# An antibody Fv against a mycobacterial MftR domain protein

The surface this antibody covers has two parts: a largely hydrophobic helical face and a neighbouring acidic loop that carries a tryptophan. It belongs to an MftR C-terminal domain-containing protein from Mycobacteriaceae, whose sequence here may be a single domain.

Target: MDSTFRFLGADAAELLDEFLGRRHPDLRERVRRSGTVPASDAELIMVALSEELTNNLDEDWEPAGYGRTVSAVMAAFNRTRIAEWP

Starting Fv: VH: EVQLQQSGAELVKPGASVKLSCTASGFTSKGKAMHWVKQRPEQGLEWIGRIDPSSGSTKYDPKFQGKATITADTSSNAAYLQLSSLTSEDTAVYFCARLLPDEDYWGQGTLVTVSS VL: DIVLTQSPASLAVSLGQRATISCRASESVSYLLINLLHWYQQKPGQPPKLLIYRASTLASGIPTRFSGSGSRTDFTLTINPVEADDVATYYCQQVRGGLRAFGGGTKLEIK

Here is the predicted structure of the unmutated complex.
């Protein structure tokens, strides 16, 4: 998996990189250092995004506000993850 | 402290309609949505639907579409459940509830008895 | 739509022992790795009360002898140790697209 996340598009890739730098700096540095995202780190990224999403759900347990952005990035990231490691 | 006060028991005939009320009082109204839940005697819980009183938006379990109508009045901080074309299957306790992520508040329930 | 099957329908457990209650969904209740499955307790003559949300997170004021586990389709509520105050019916609930559905319930009695 491309460690620059360019497959997400420029805005989503920048958001994911900023999010990882803020919430998971060691993971971000490991991924940047290796130049690729292995399956295990992609799973950790999914868990991190899921945690962020849980803090941005409404009373119906649906994405709201920033949560809509997180869910969209997460869904796009997961589509590539599933395609790469079926 | 949040309290949900429900209207009193109803004894109604088959084919009639009934309208139940639930009035919220106390501090936390931030949840805003009001849910309705049915429980037949010695039976499990059935979610009917909910209303967001600020927008008037409703969601229903498909089983209750055409049977139940949920409305709200923000000025009185109340929600209502109307049940139409009553049958014996509608004999139940009806709860109102606010269902927040890590806490919930329930009324004590309103018994509706449908008897010929 | 998702069907929730709880088992057993009833159980009797001695004070101080472990109670285990199962909830199985006919399809995954996960939304982007979030398990949208909750547990409620209903004591006789009372309204329901939230115990656990998102499969494993305790609701406000719930004692740690209650715990939840599982993911996707298979979920467990564990009460350890069981106390007299735990006589109740326990319901799982799933949320999907803002719609909610309860399981059929599991009645816990003290033996």
């Amino acid at each position: 998996m491309d460690s620059t996340f360019r497959f997400l598009g420029a805005d989503a890739a920048e958001l994911l990189d900023e999010f990882l730098g803020r919430r998971h700096p060691d993971l971000r540095e490991r991924v940047r250092r290796s130049g690729t995202v292995p399956a295990s780190d992609a799973e950790l990224i999914m868990v991190a995004l899921s945690e962020e999403l849980t803090n941005n759900l409404d009373e119906d347990w649906e994405p709201a506000g920033y949560g809509r952005t997180v869910s969209a990035v997460m869904a796009a990231f997961n589509r590539t993850r599933i395609a790469e490691w079926p | 402290e949040v309290q949900l006060q429900q209207s009193g028991a109803e004894l109604v005939k088959p084919g009639a309609s009934v309208k139940l009320s639930c009035t919220a009082s106390g501090f936390t109204s931030k949840g805003k949505a009001m849910h309705w839940v049915k429980q037949r005697p010695e039976q499990g819980l059935e979610w009917i639907g909910r209303i967001d009183p600020s927008s008037g938006s409703t969601k229903y379990d498909p089983k209750f579409q055409g049977k139940a109508t949920i409305t709200a009045d923000t000025s009185s901080n109340a929600a209502y459940l109307q049940l139409s074309s009553l049958t014996s299957e509608d004999t139940a306790v009806y709860f109102c509830a606010r269902l927040l992520p890590d806490e919930d508040y329930w009324g004590q329930g309103t018994l509706v008895t449908v008897s010929s | 739509d998702i069907v929730l099957t709880q088992s057993p329908a009833s159980l009797a457990v001695s004070l101080g022992q472990r109670a285990t209650i199962s909830c199985r969904a006919s399809e995954s209740v996960s939304y982007l790795l979030i398990n949208l499955l909750h547990w409620y307790q209903q004591k006789p003559g009372q309204p329901p009360k939230l115990l656990i949300y998102r499969a494993s997170t305790l609701a406000s004021g719930i004692p740690t002898r209650f715990s939840g586990s599982g993911s996707r389709t298979d979920f467990t509520l564990t009460i350890n140790p069981v106390e007299a105050d735990d006589v109740a019916t326990y319901y799982c609930q799933q949320v999907r697209g803002g719609l909610r559905a309860f399981g059929g319930g599991t009645k816990l009695e003290i033996k």

All structures and binding effects below come from computation, not from experiment. HC and LC mark the antibody's heavy and light chains, each numbered sequentially. Every mutant is built on, and compared with, the parent sequence, meaning the best design so far.

## The acidic loop and the helical face

The first mutant is HC Lys32Leu/LC Gly98Lys. The lysine only grazes target Glu59, while the glycine makes a backbone hydrogen bond to target Glu62. The predicted effect on affinity is strongly detrimental, and no reliable complex emerges. A side chain at LC 98 may crowd the close backbone approach, although either swap could be responsible.

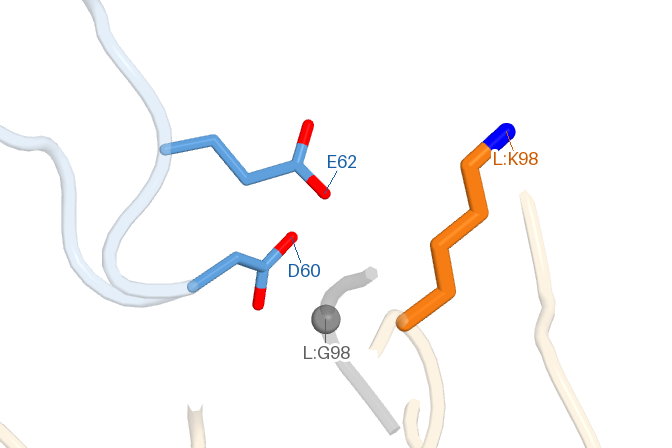
LC Gly98Lys, laid onto the parent's pose near target Asp60 and Glu62, with the old side chain gray, the new one orange and target residues blue. Here and below, any dashes link polar atoms that lie close in one sampled model; the text follows the consensus of the predictions, so the two can differ.

In LC Ile34Leu/Gly97Pro, the isoleucine being replaced rests on target Leu53 and Thr54, and the glycine brushes target Glu62. The modelled interaction is greatly weakened, with no trustworthy pose. Leucine branches differently from isoleucine and proline restricts the backbone, so either might spoil the fit.

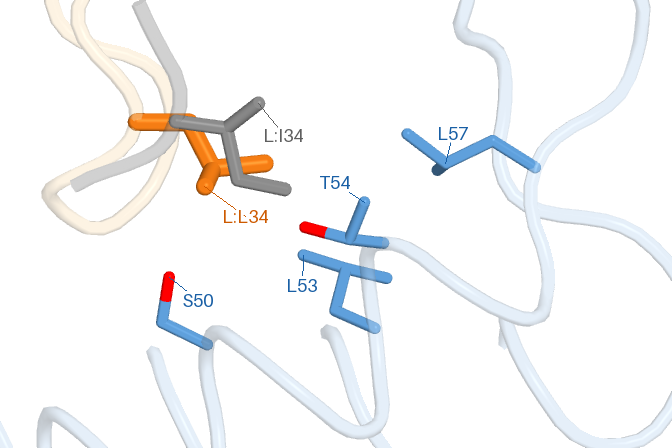
LC Ile34Leu beside target Ser50, Leu53, Thr54 and Leu57.

HC Thr58Ala/LC Leu32Asp replaces a threonine with no stable contact and a leucine that lies against target Leu53, Ser71 and Met74, its backbone bonded to target Ser50. This mutant is predicted to perform far worse than the parent sequence, and its placement is uncertain. Burying a charge among those side chains is a plausible cause, though the aspartate is not tested alone.

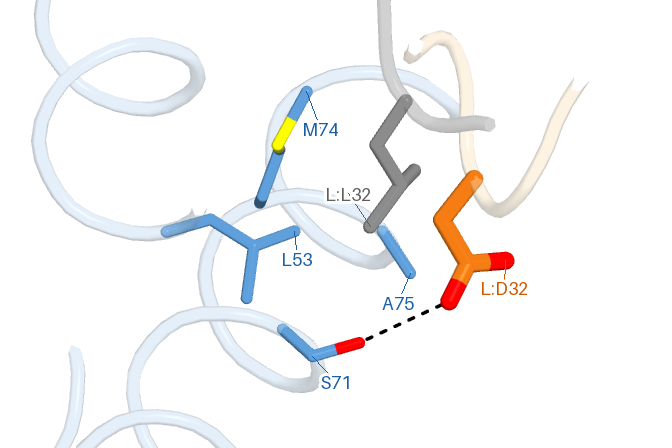
LC Leu32Asp among target Leu53, Ser71, Met74 and Ala75.

LC Ile34Asn changes only the isoleucine over target Leu53 and Thr54. In predicted binding, it is far inferior to the parent sequence, and no convincing pose is found. A small polar amide probably cannot replace the hydrophobic cover that isoleucine provides.

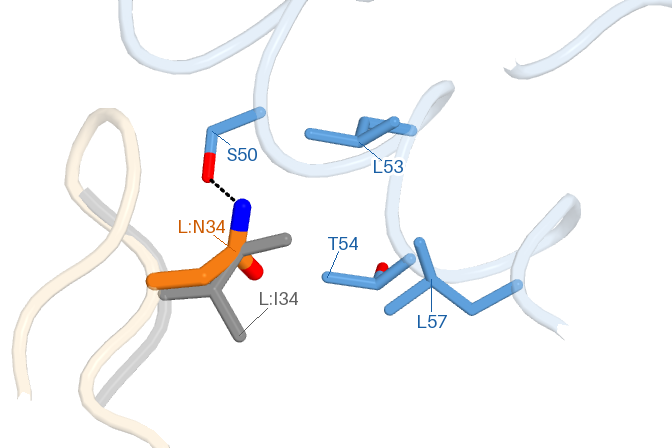
LC Ile34Asn near target Ser50, Leu53, Thr54 and Leu57.

## CDR-L1 around target Ser71 and Met74

LC Leu32Gln returns to the leucine that meets target Ser50, Leu53, Ser71 and Met74. With this swap in place, affinity is expected to be higher, and the mutant becomes the parent sequence. Glutamine keeps those contacts and hydrogen-bonds to both the backbone and side chain of target Ser71, which LC Tyr31 now also bonds to. It seems to suit a site that combines nonpolar walls with a polar partner, being uncharged and longer than aspartate.

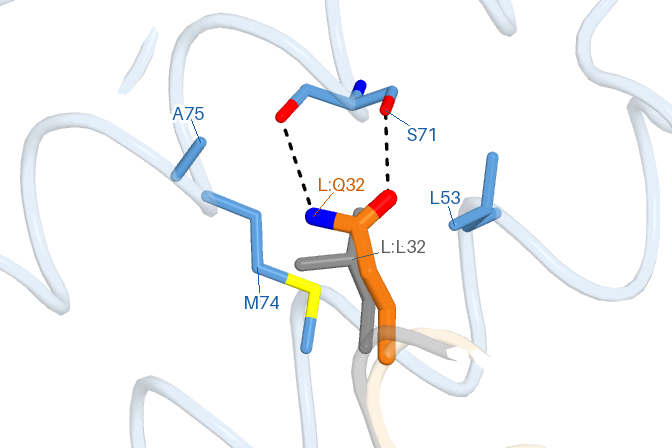
LC Leu32Gln with target Leu53, Ser71, Met74 and Ala75.

LC Tyr31Phe removes the hydroxyl from a ring that sits on target Pro63 and bonds to target Ser71. The computed effect on affinity is beneficial, and the swap is carried forward. The ring stays on the proline, and LC Leu33 gains contact with target Val47. The lost hydrogen bond may have been worth little, since a hydroxyl must give up water to form one.

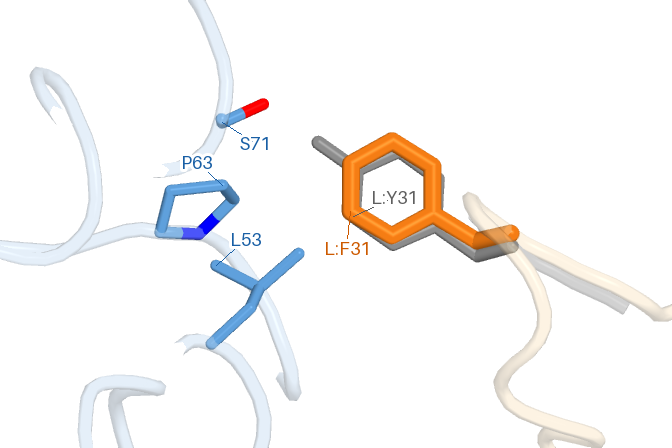
LC Tyr31Phe beside target Leu53, Pro63 and Ser71.

LC Leu33Pro/Tyr53Asn alters a leucine spanning target Met46, Val47, Ser50 and Met74, and a framework tyrosine touching target Trp61. The predicted interaction is much weaker, and the complex cannot be modelled with confidence. Both swaps remove hydrophobic surface, and proline may also distort CDR-L1.

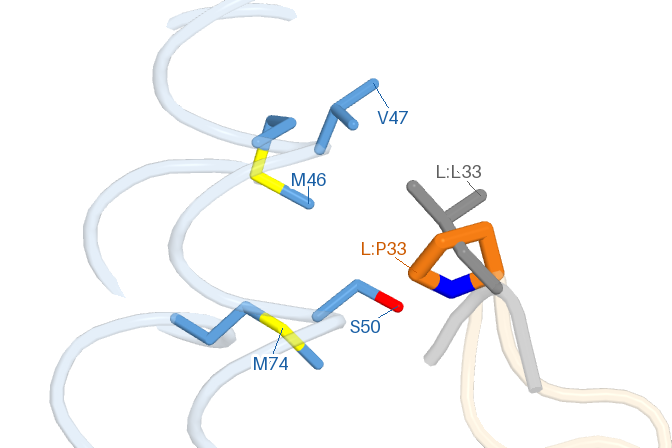
LC Leu33Pro facing target Met46, Val47, Ser50 and Met74.

## Around target Glu59 and Trp61

In HC Ala33Leu/Pro53Phe, the original alanine makes a backbone hydrogen bond to target Glu59, and the proline has no lasting contact. The mutant is predicted to outperform the parent sequence and takes its place. HC Leu33 and Leu100 now lie against target Glu59, while HC Phe53 stays clear of the target. HC Lys32 trades a salt bridge to that glutamate for a backbone bond, and HC Lys59 loses its bridge to target Glu62. Better packing around the glutamate may outweigh those losses, but an indirect contribution from the phenylalanine remains possible.

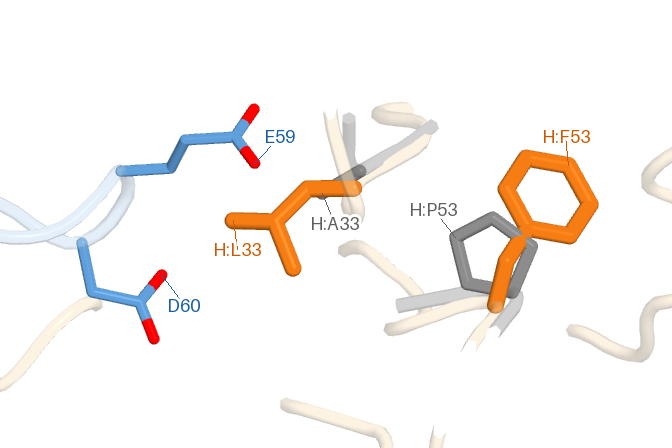
HC Ala33Leu/Pro53Phe, with target Glu59 and Asp60.

HC Leu33Asp replaces the leucine that now leans on target Glu59. For binding, the model rates it inferior to the parent sequence. Aspartate makes a backbone bond to that glutamate but brings a negative charge close to both it and target Asp60. Repulsion and lost packing probably dominate, even though the HC Lys32 and Lys59 salt bridges return.

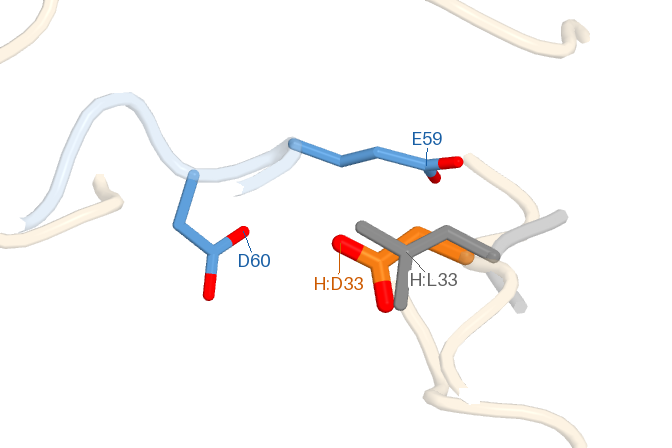
HC Leu33Asp near target Glu59 and Asp60.

LC Leu36Phe enlarges a side chain that contacts target Trp61. Affinity is expected to be about unchanged, so the parent sequence stays. The ring also reaches target Leu57, and LC Gly97 gains a backbone bond to target Glu62, but LC Phe31 leaves target Pro63. These shifts may cancel.

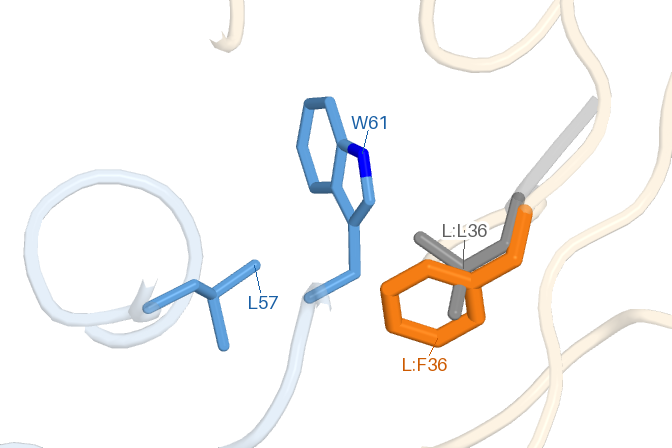
LC Leu36Phe against target Leu57 and Trp61.

## The margins of the interface

HC Leu99Phe/LC Phe31Tyr changes a leucine that skims target Glu59 and the ring on target Pro63. The predicted effect on affinity is detrimental. HC Phe99 remains marginal, while the tyrosine's bond to target Ser71 reappears, as does the HC Lys59 bridge to target Glu62. The result agrees with the earlier preference for phenylalanine at LC 31, though the HC swap may share the cost.

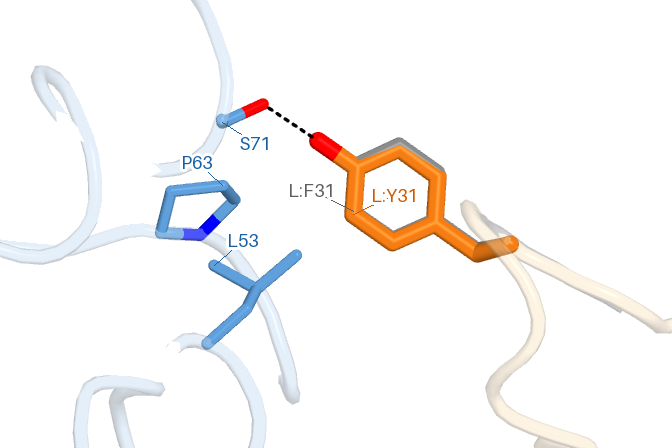
LC Phe31Tyr with target Leu53, Pro63 and Ser71.

LC Ser30Thr/Thr57Val changes two residues with no persistent target contact. The computed interaction is strengthened, and both swaps join the parent sequence. Neither new side chain engages the target, and LC Tyr53 loosens from target Trp61. The contacts do not explain this gain.

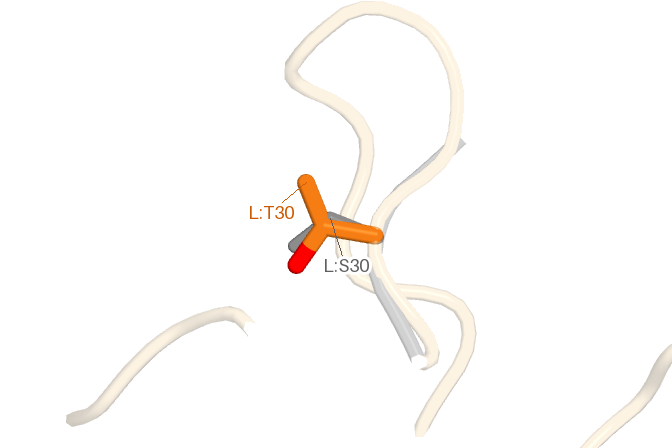
LC Ser30Thr, with no target residue close enough to be drawn.

## Side chains facing the loop and helices

HC Arg50Ile/LC Tyr53Pro replaces an arginine salt-bridged to target Asp60 and a tyrosine now just within reach of target Trp61. The mutant is predicted to perform worse than the parent sequence. Isoleucine hardly meets the aspartate, which pairs with LC Arg100 instead. The proline makes no stable contact, and LC His38 loses its hydrogen bond to the tryptophan. Either the missing arginine or a disturbed framework could account for the decline.

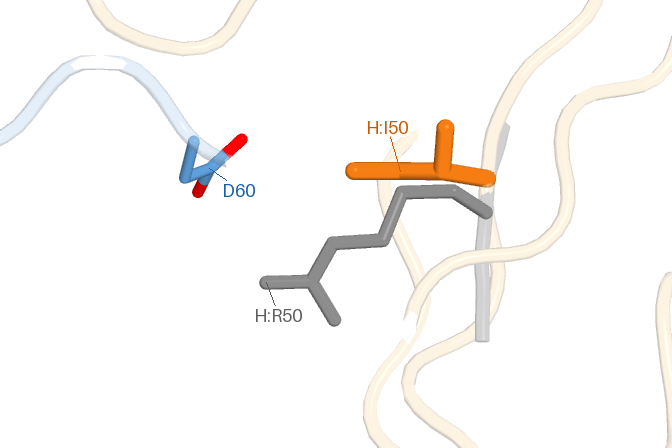
HC Arg50Ile beside target Asp60.

LC Leu33Phe/Leu36Val changes the leucine across target Met46, Val47, Ser50 and Met74, and the leucine on target Trp61. Its predicted binding is inferior to that of the parent sequence. Phenylalanine retains only the methionines, valine still touches the tryptophan, and HC Lys59 loses its bridge to target Asp60. A flat ring may follow the helical surface less well, though the smaller valine could also contribute.

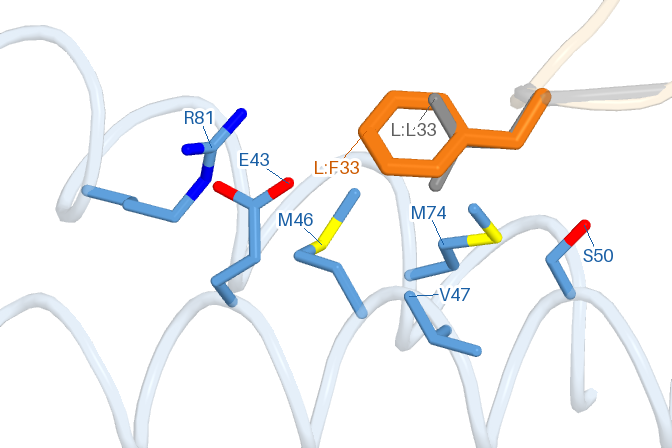
LC Leu33Phe with target Glu43, Met46, Val47, Ser50, Met74 and Arg81.

HC Lys32Met/LC Gly97Tyr replaces residues whose backbones, in the current parent, bond to target Glu59 and Glu62 respectively. Affinity is expected to stay about the same, and neither swap is kept. Both bonds give way to glancing contacts, suggesting that they contribute little.

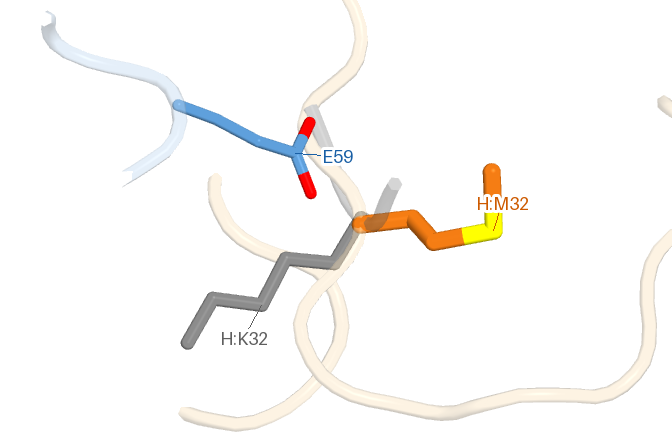
HC Lys32Met near target Glu59.

LC Arg54Leu replaces an arginine lying along target Thr54 and Trp61. No real effect on affinity is predicted, so arginine remains. Leucine keeps only the tryptophan contact, which suggests that nonpolar packing matters more here than charge.

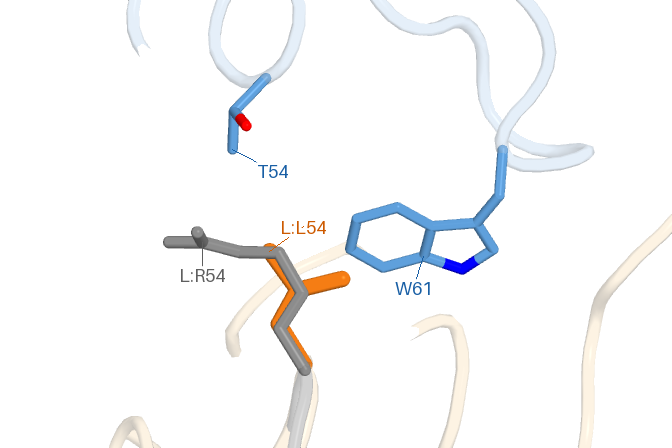
LC Arg54Leu beside target Thr54 and Trp61.

HC Leu33Ile changes a leucine that covers target Glu59 and, in this parent, also bonds to it through the backbone. The modelled interaction is preserved, and the parent sequence is retained. Isoleucine keeps the packing without the bond, so either branched side chain appears adequate.

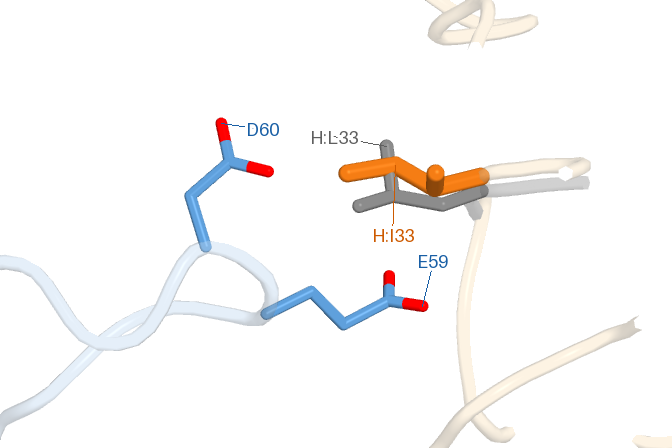
HC Leu33Ile near target Glu59 and Asp60.

## What the target asks of a binder

The best design carries HC Ala33Leu/Pro53Phe and LC Ser30Thr/Tyr31Phe/Leu32Gln/Thr57Val. It is predicted to bind far better than the starting Fv, with a confidently modelled interface.

Final Fv: VH: EVQLQQSGAELVKPGASVKLSCTASGFTSKGKLMHWVKQRPEQGLEWIGRIDFSSGSTKYDPKFQGKATITADTSSNAAYLQLSSLTSEDTAVYFCARLLPDEDYWGQGTLVTVSS VL: DIVLTQSPASLAVSLGQRATISCRASESVTFQLINLLHWYQQKPGQPPKLLIYRASVLASGIPTRFSGSGSRTDFTLTINPVEADDVATYYCQQVRGGLRAFGGGTKLEIK

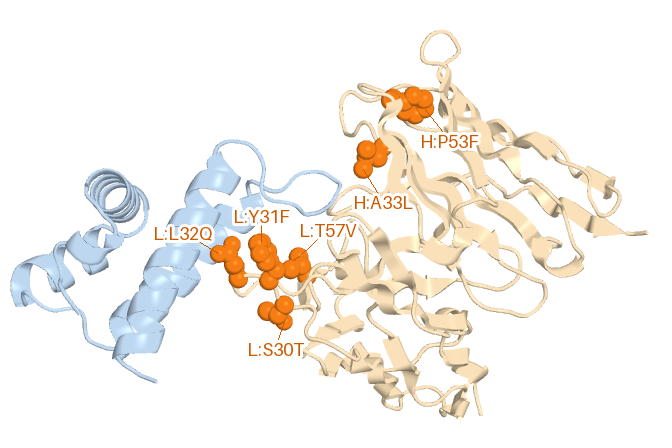
The final complex, with the target pale blue, the binder pale orange and side chains that differ from the start as orange spheres.

On the helical face, the predictions favor a closely fitted CDR-L1: phenylalanine at LC 31 over target Pro63, glutamine at LC 32 bonding to target Ser71, leucine at LC 33 against the methionines, and isoleucine at LC 34 over target Leu53 and Thr54.

On the loop, they favor enclosing target Trp61 with HC Pro101 and LC Leu36, His38, Arg54 and Val95, with phenylalanine tolerated at LC 36 and leucine at LC 54. Target Glu59 suits leucine or isoleucine at HC 33, while target Asp60 pairs with the positive HC Arg50 and Lys59.

The predictions argue against aspartate at HC 33 and asparagine at LC 34. Paired swaps also suggest, less firmly, avoiding a charge at LC 32, proline in the contacting LC loops and a large side chain at LC 98. An added hydrogen bond or salt bridge does not by itself promise higher predicted affinity, because the fit of the surrounding side chains appears to matter at least as much.